# Designing a minibinder against a Streptococcus replication-relaxation family protein

The target is a replication-relaxation family protein from Streptococcus.

Target sequence: MKWNQLTTQDIQILYFLNQARYATTSQLARLFYSDSDKPETAIRRANFTTQRLLKAGLVSHLKRRIGGVRKGSASYVWQITFQGLKLLKSQDETIALRYKNHYEPSQHHVEHTLAVTEIFV

Starting minibinder: MKVSDRELRKYVRELAKLIDAAVEKRSFKPLYAFLRRNRKDFTDKKFYERLMRELEKVVEELRREGILKYKMSKNDYRTIFTIGLLSVINEDDQ

Every structure and effect described here is a computed prediction, and none rests on a binding measurement.

## Binder helices 2 and 4

The first candidate carries F42L, in binder helix 2, and is predicted to bind much more tightly than the starting design. The phenylalanine has no consistent contact with the target, and the leucine only grazes the target's F120. Elsewhere, binder L86 gains contact with target V116, while binder S87 loses its hydrogen bond to target Q19. Removing the ring may let the helices settle differently, since the leucine's own contact hardly explains the gain. This candidate becomes the reference.

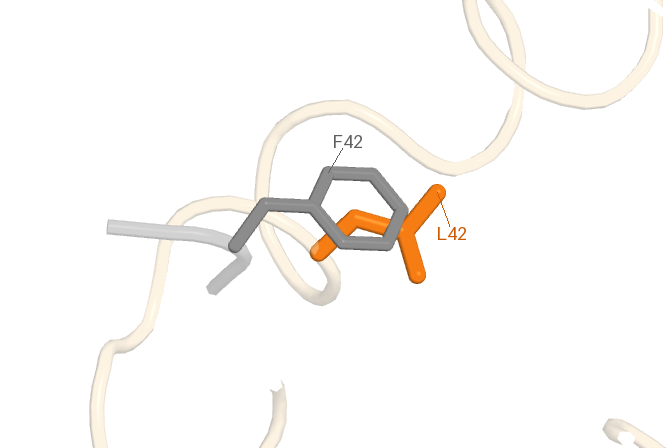
F42L, with the old binder laid onto the new pose, the old side chain gray and the new one orange; target residues, blue in close-ups, are too distant to be drawn. Here and below, any dashes link polar atoms that lie close in one sampled model; only those that persist from model to model count as bonds in the text.

Next, N75R, T79I and I80H, all in helix 4, are together predicted to improve binding. Positions 75 and 79, previously idle, both engage: R75 hydrogen-bonds to the backbone of target F32, and I79 lies against target Q12, L31 and F32. H80 largely gives up the isoleucine's hold on target Q12, but the binder repositions and its D76 forms a hydrogen bond there. Covering target L31 and F32 with a hydrophobic side chain is a plausible source of the gain, though no substitution is tested alone. All three are carried forward.

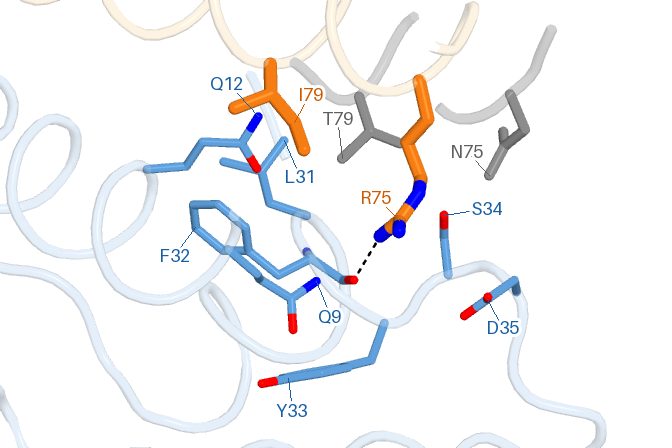
N75R and T79I beside target Q12, L31, F32 and D35.

## The loop at binder position 26 and the start of helix 4

Combining R26H in the loop with D76L in helix 4 is predicted to weaken binding sharply. Position 26 merely trades glancing contacts with target W3, Q91 and D92 for one with T8. The clearer loss is at 76, where leucine cannot replace the aspartate's hydrogen bond to the target's Q12. That may be the larger cost, and the reference is unchanged.

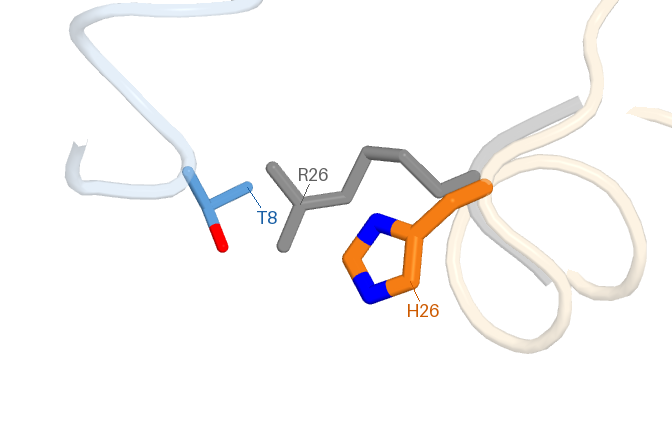
R26H near target T8, with the old binder laid onto the new pose.

L42F, R75E and I79L together are predicted to be strongly deleterious. No reliable complex emerges, so there are no new contacts to read. The candidate restores the bulky ring at 42, removes the arginine that bonds to the backbone of target F32, and reshapes the side chain against target L31. Any of these could contribute, and none is kept.

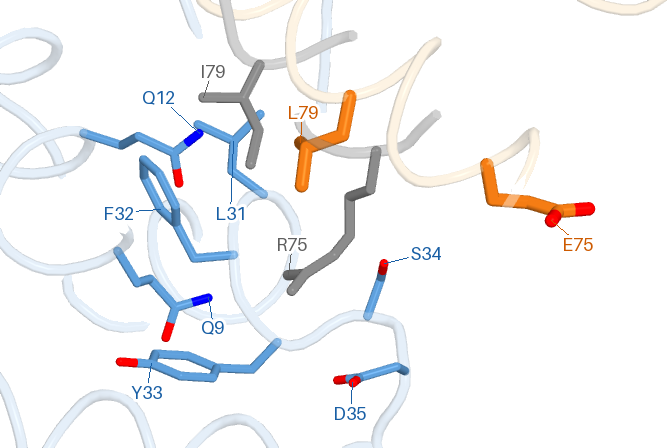
I79L and R75E with target Q12, L31, F32 and D35.

## The binder's C-terminal end

With I89W at the end of helix 4 and D93E in the tail, the predicted effect is neutral. The isoleucine rests on target F120, whereas the tryptophan also covers V116 and I119, and E93 brushes target H112. Meanwhile binder I79 loses contact with target L31, which may offset the extra coverage. The site seems to accept a large ring without rewarding it, and the reference stays.

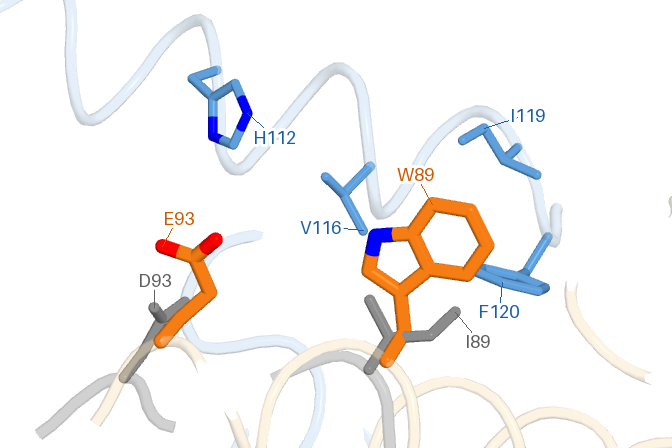
I89W and D93E with target H112, V116, I119 and F120.

## Around the target's Y15 and Q19

The pair R26G and H80I is predicted to destabilize the complex substantially. Both positions lose their faint contacts, R26 with target W3, Q91 and D92, and H80 with target Q12. Binder F28 also comes away from target Y15. Glycine may loosen the loop leading into helix 2, but its effect cannot be separated from the return of isoleucine at 80. Both are dropped.

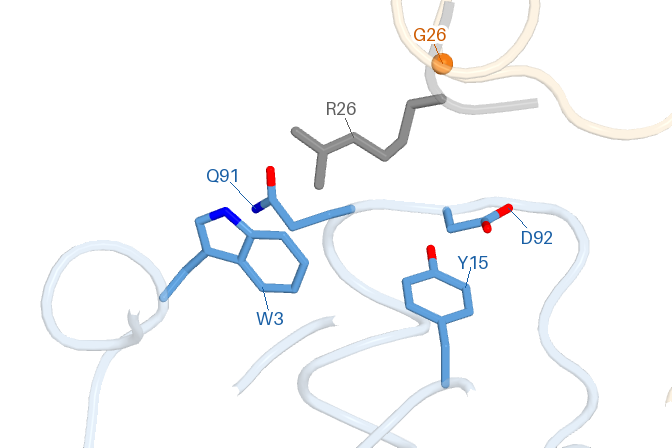
R26G with target W3, Y15, Q91 and D92.

L8V in helix 1 and S87G in helix 4 are jointly predicted to strengthen binding. Position 8 is clear of the target before and after. In the reference, S87 hydrogen-bonds to target Q19, which the glycine only skims; binder Y32 now leans on that glutamine, and binder R26 on target Q91. Removing the serine may make room for a better fit around target Q19, although V8 could act through the binder's fold. This is the new reference.

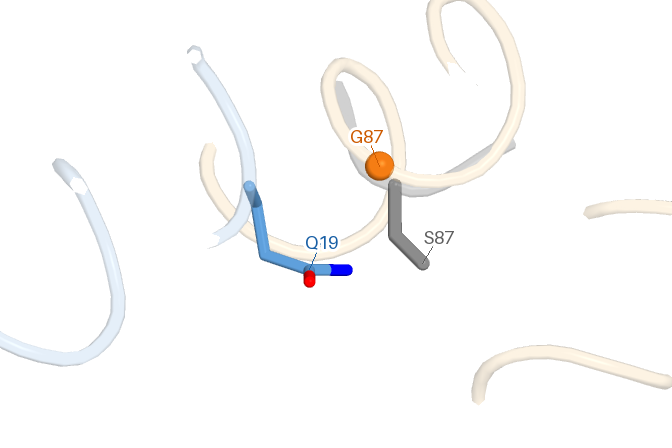
S87G beside target Q19.

A single substitution in helix 4, N90R, is predicted to impair binding severely. The asparagine hydrogen-bonds to the backbone of target Q19. The arginine bonds instead to the backbones of target A20 and T113 and lies along A20 and V116. That looks productive, but binder Y32 leaves target Q19, binder L86 leaves target V116, and binder Y48 loses its hydrogen bond to the backbone of target F120. The long side chain apparently fits at its neighbours' expense, so N90 stays.

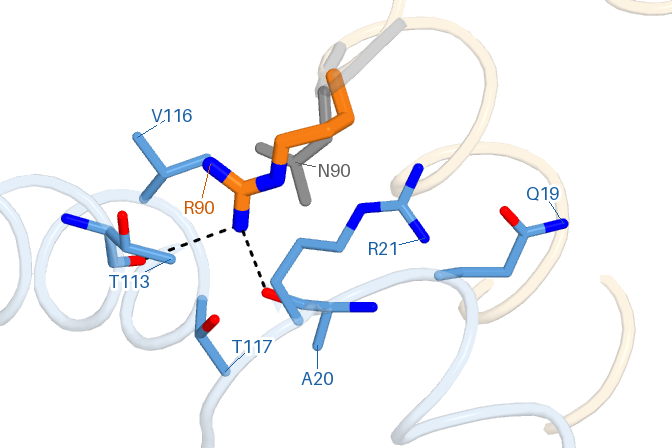
N90R among target Q19, A20, R21, T113 and V116.

Predicted binding is essentially unchanged by R26Q with L42G. The glutamine keeps the arginine's contact with target Q91 and hydrogen-bonds to target Y15 in place of Q91, so a positive charge seems dispensable here. Glycine at 42 forfeits the light touch on target F120, supporting the idea that the earlier gain comes from removing phenylalanine. The reference is retained.

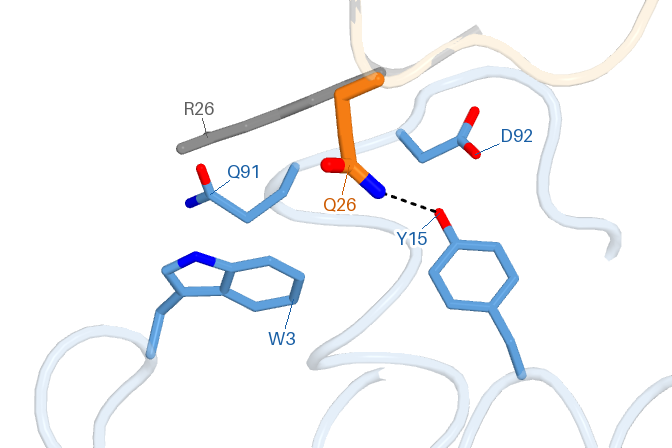
R26Q with target W3, Y15, Q91 and D92.

The candidate with Y32Q in helix 2 and N90D is predicted to bind far more weakly. Q32 scarcely reaches target Q19, where the tyrosine ring sits in the reference. D90 gains a salt bridge to target R21 but loses the bond to the Q19 backbone, perhaps because aspartate lacks asparagine's amide donor. The binder's Y48 hydrogen bond to target F120 goes too. The salt bridge evidently does not compensate, and neither substitution is kept.

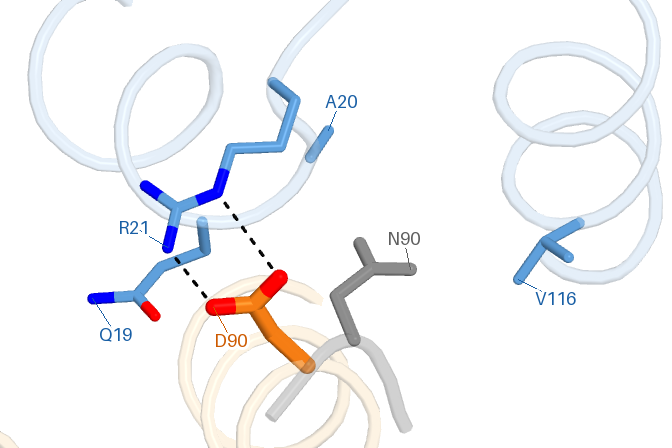
N90D with target Q19, A20, R21 and V116.

## The central face of helix 4

Introducing I79F and L86D is predicted to be highly deleterious, and the binder can no longer be placed with confidence. In the reference, L86 nestles among target F16, A20, V116, T117 and F120, a largely nonpolar site where burying a carboxylate should be costly. Phenylalanine may also crowd the space I79 fills beside target L31 and F32. The reference stands.

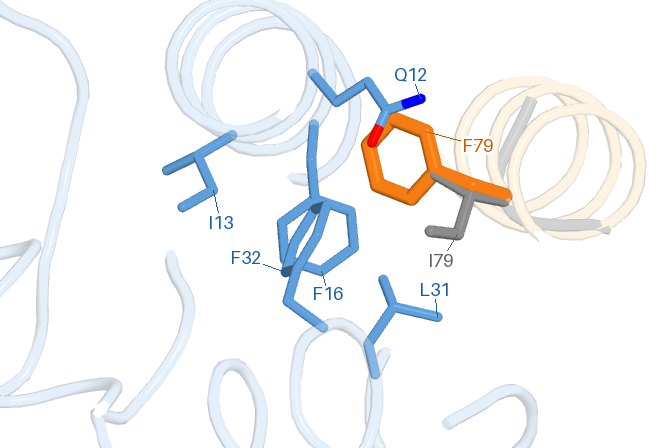
I79F with target Q12, F16, L31 and F32, the variant laid onto the earlier design's pose.

Y32E, I79M and I83M are together predicted to weaken binding greatly. E32 replaces the ring's contact with target Q19 by a hydrogen bond. M79 keeps target L31 and F32 but loses Q12, while M83 keeps target Y15 and F16 and meets Q19 through a backbone hydrogen bond. Farther along, binder L86 withdraws from target V116 and T117, and the Y48 bond is lost again. Flexible methionines may seat the helix less well than branched isoleucines, though E32 could share the blame. None is carried forward.

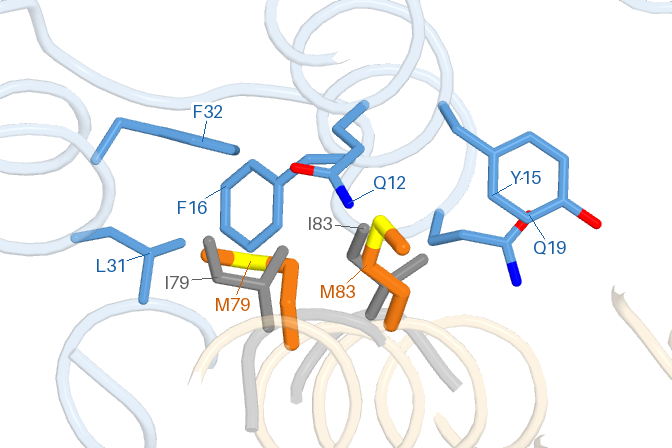
I83M and I79M against target Q12, Y15, F16, Q19, L31 and F32.

Two tyrosines, T43Y in helix 2 and G87Y, are predicted to impair binding. Y43 reaches target I119 from a previously uninvolved position, and Y87 presses against target Q19, which glycine hardly meets. However, binder Y32 loses Q19, and the binder's contacts with target Q91 and V116 lapse. A ring at 87 may compete with Y32 for the same glutamine, and the reference is kept.

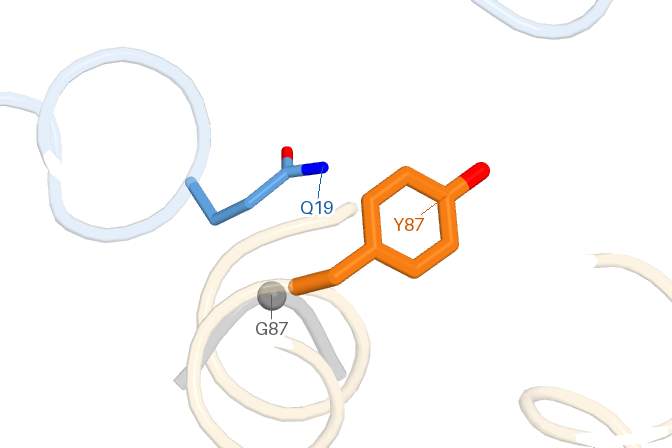
G87Y beside target Q19.

## The target's R30 to D35 segment and its R21 loop

R75Y with T82V, both in helix 4, is predicted to stabilize the complex. Y75 gives up the arginine's hydrogen bond and contact with target F32 and lies against target D35. V82 keeps the threonine's contact with target L31 but not F120, which binder T43 now meets. New hydrogen bonds join binder R78 to the backbone of target R30 and binder Y32 to target Q19, while the contacts with target Q91 go. Swapping a hydroxyl for a methyl beside a leucine makes chemical sense, but either substitution could be responsible. Both enter the reference.

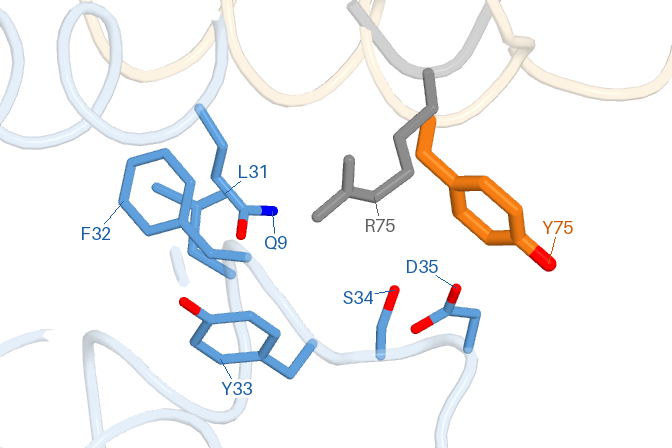
R75Y with target L31, F32, S34 and D35.

A large loss of binding is predicted for R78Y, I83Q and N90Y, which yield no dependable binding mode. All three replace well-engaged residues. R78 bonds to the backbone of target R30, I83 spans target Q12, Y15, F16 and Q19, and N90 bonds to target Q19 and R21. A polar group against the aromatic residues, or a bulky ring at either flank, could be disruptive. The candidate is set aside.

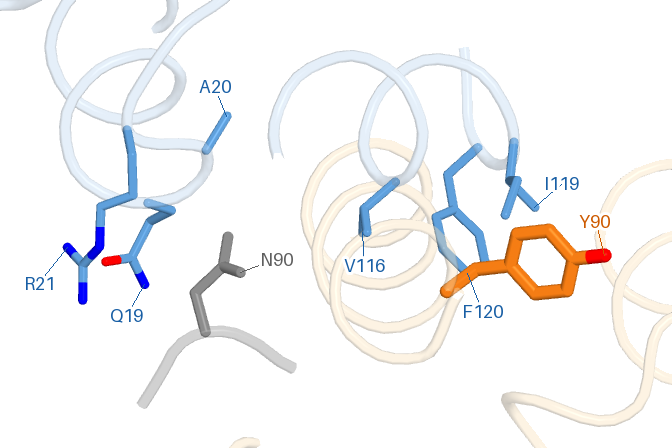
N90Y with target Q19, A20, R21, V116 and F120, the variant laid onto the earlier design's pose.

When K45R in helix 3 accompanies N90R, the binder is predicted to bind more weakly. Position 45 remains off the interface. This time R90 keeps the bond to the backbone of target Q19 and the contact with R21, but its own backbone no longer bonds to R21, and binder I83 loses target Q19. Given the earlier result for N90R alone, that substitution is the likelier cause. The reference does not change.

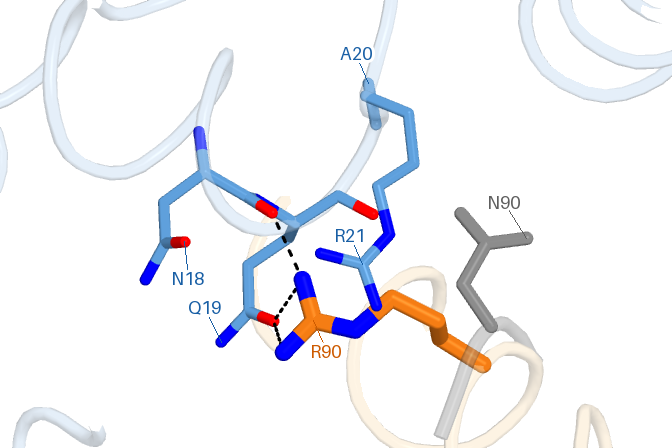
N90R with target N18, Q19, A20 and R21.

## Binder helix 1

V12A is predicted to be neutral. Neither valine nor alanine at this helix 1 position engages the target, and the binder appears to tolerate the smaller side chain. The reference keeps its valine.

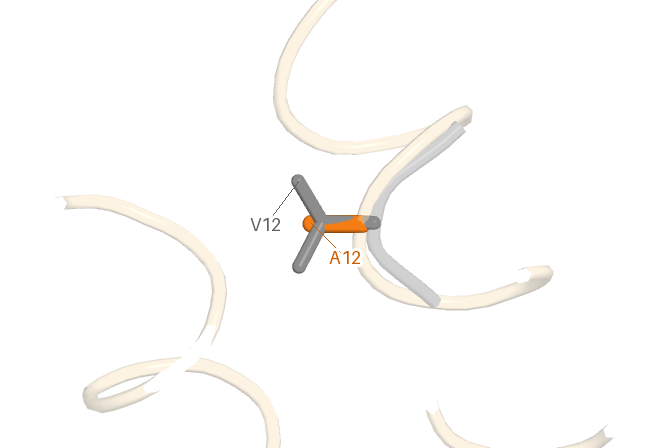
V12A, with no target residue near enough to be drawn.

## What the target asks of a binder

The best design overall is the reference that acquires R75Y and T82V. It differs from the start by L8V, F42L, N75Y, T79I, I80H, T82V and S87G, and is predicted to bind much more tightly, with a confidently modelled interface.

Final sequence: MKVSDREVRKYVRELAKLIDAAVEKRSFKPLYAFLRRNRKDLTDKKFYERLMRELEKVVEELRREGILKYKMSKYDYRIHFVIGLLGVINEDDQ

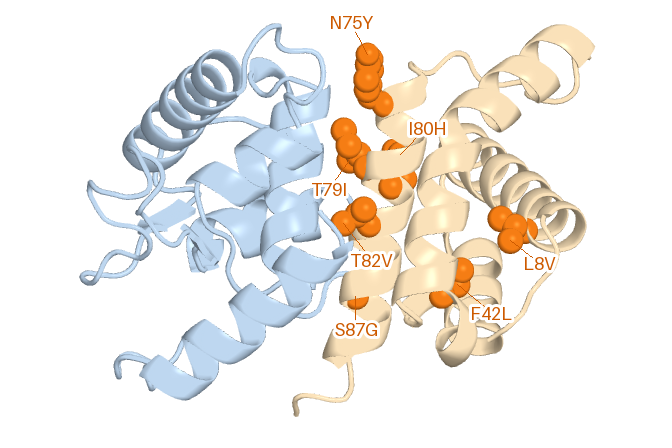
The final complex, with the target pale blue, the binder pale orange and side chains that differ from the start as orange spheres.

The predictions favor a stripe of aliphatic side chains along binder helix 4. I79 and V82 cover the target's L31, with I79 also meeting F32; I83 lies across target Y15 and F16; and L85, L86 and I89 gather around target F120, with L86 also reaching F16.

Around that stripe, they favor well-placed hydrogen bonds: binder D76 to target Q12, R78 to the target's R30 backbone, Y32 to target Q19, Y48 to the target's F120 backbone, and a compact N90 to target Q19 and R21. Tyrosine at binder 75 is accommodated against target D35, and glycine appears to suit binder 87.

The predictions disfavor phenylalanine at binder 42 and arginine at 90, each tested alone. From combined substitutions, they also argue against charged or polar residues at 83 and 86, replacing I79, D76 or Y32, and bulk at 87. An added contact or salt bridge is no assurance of tighter predicted binding when established contacts are lost along the way.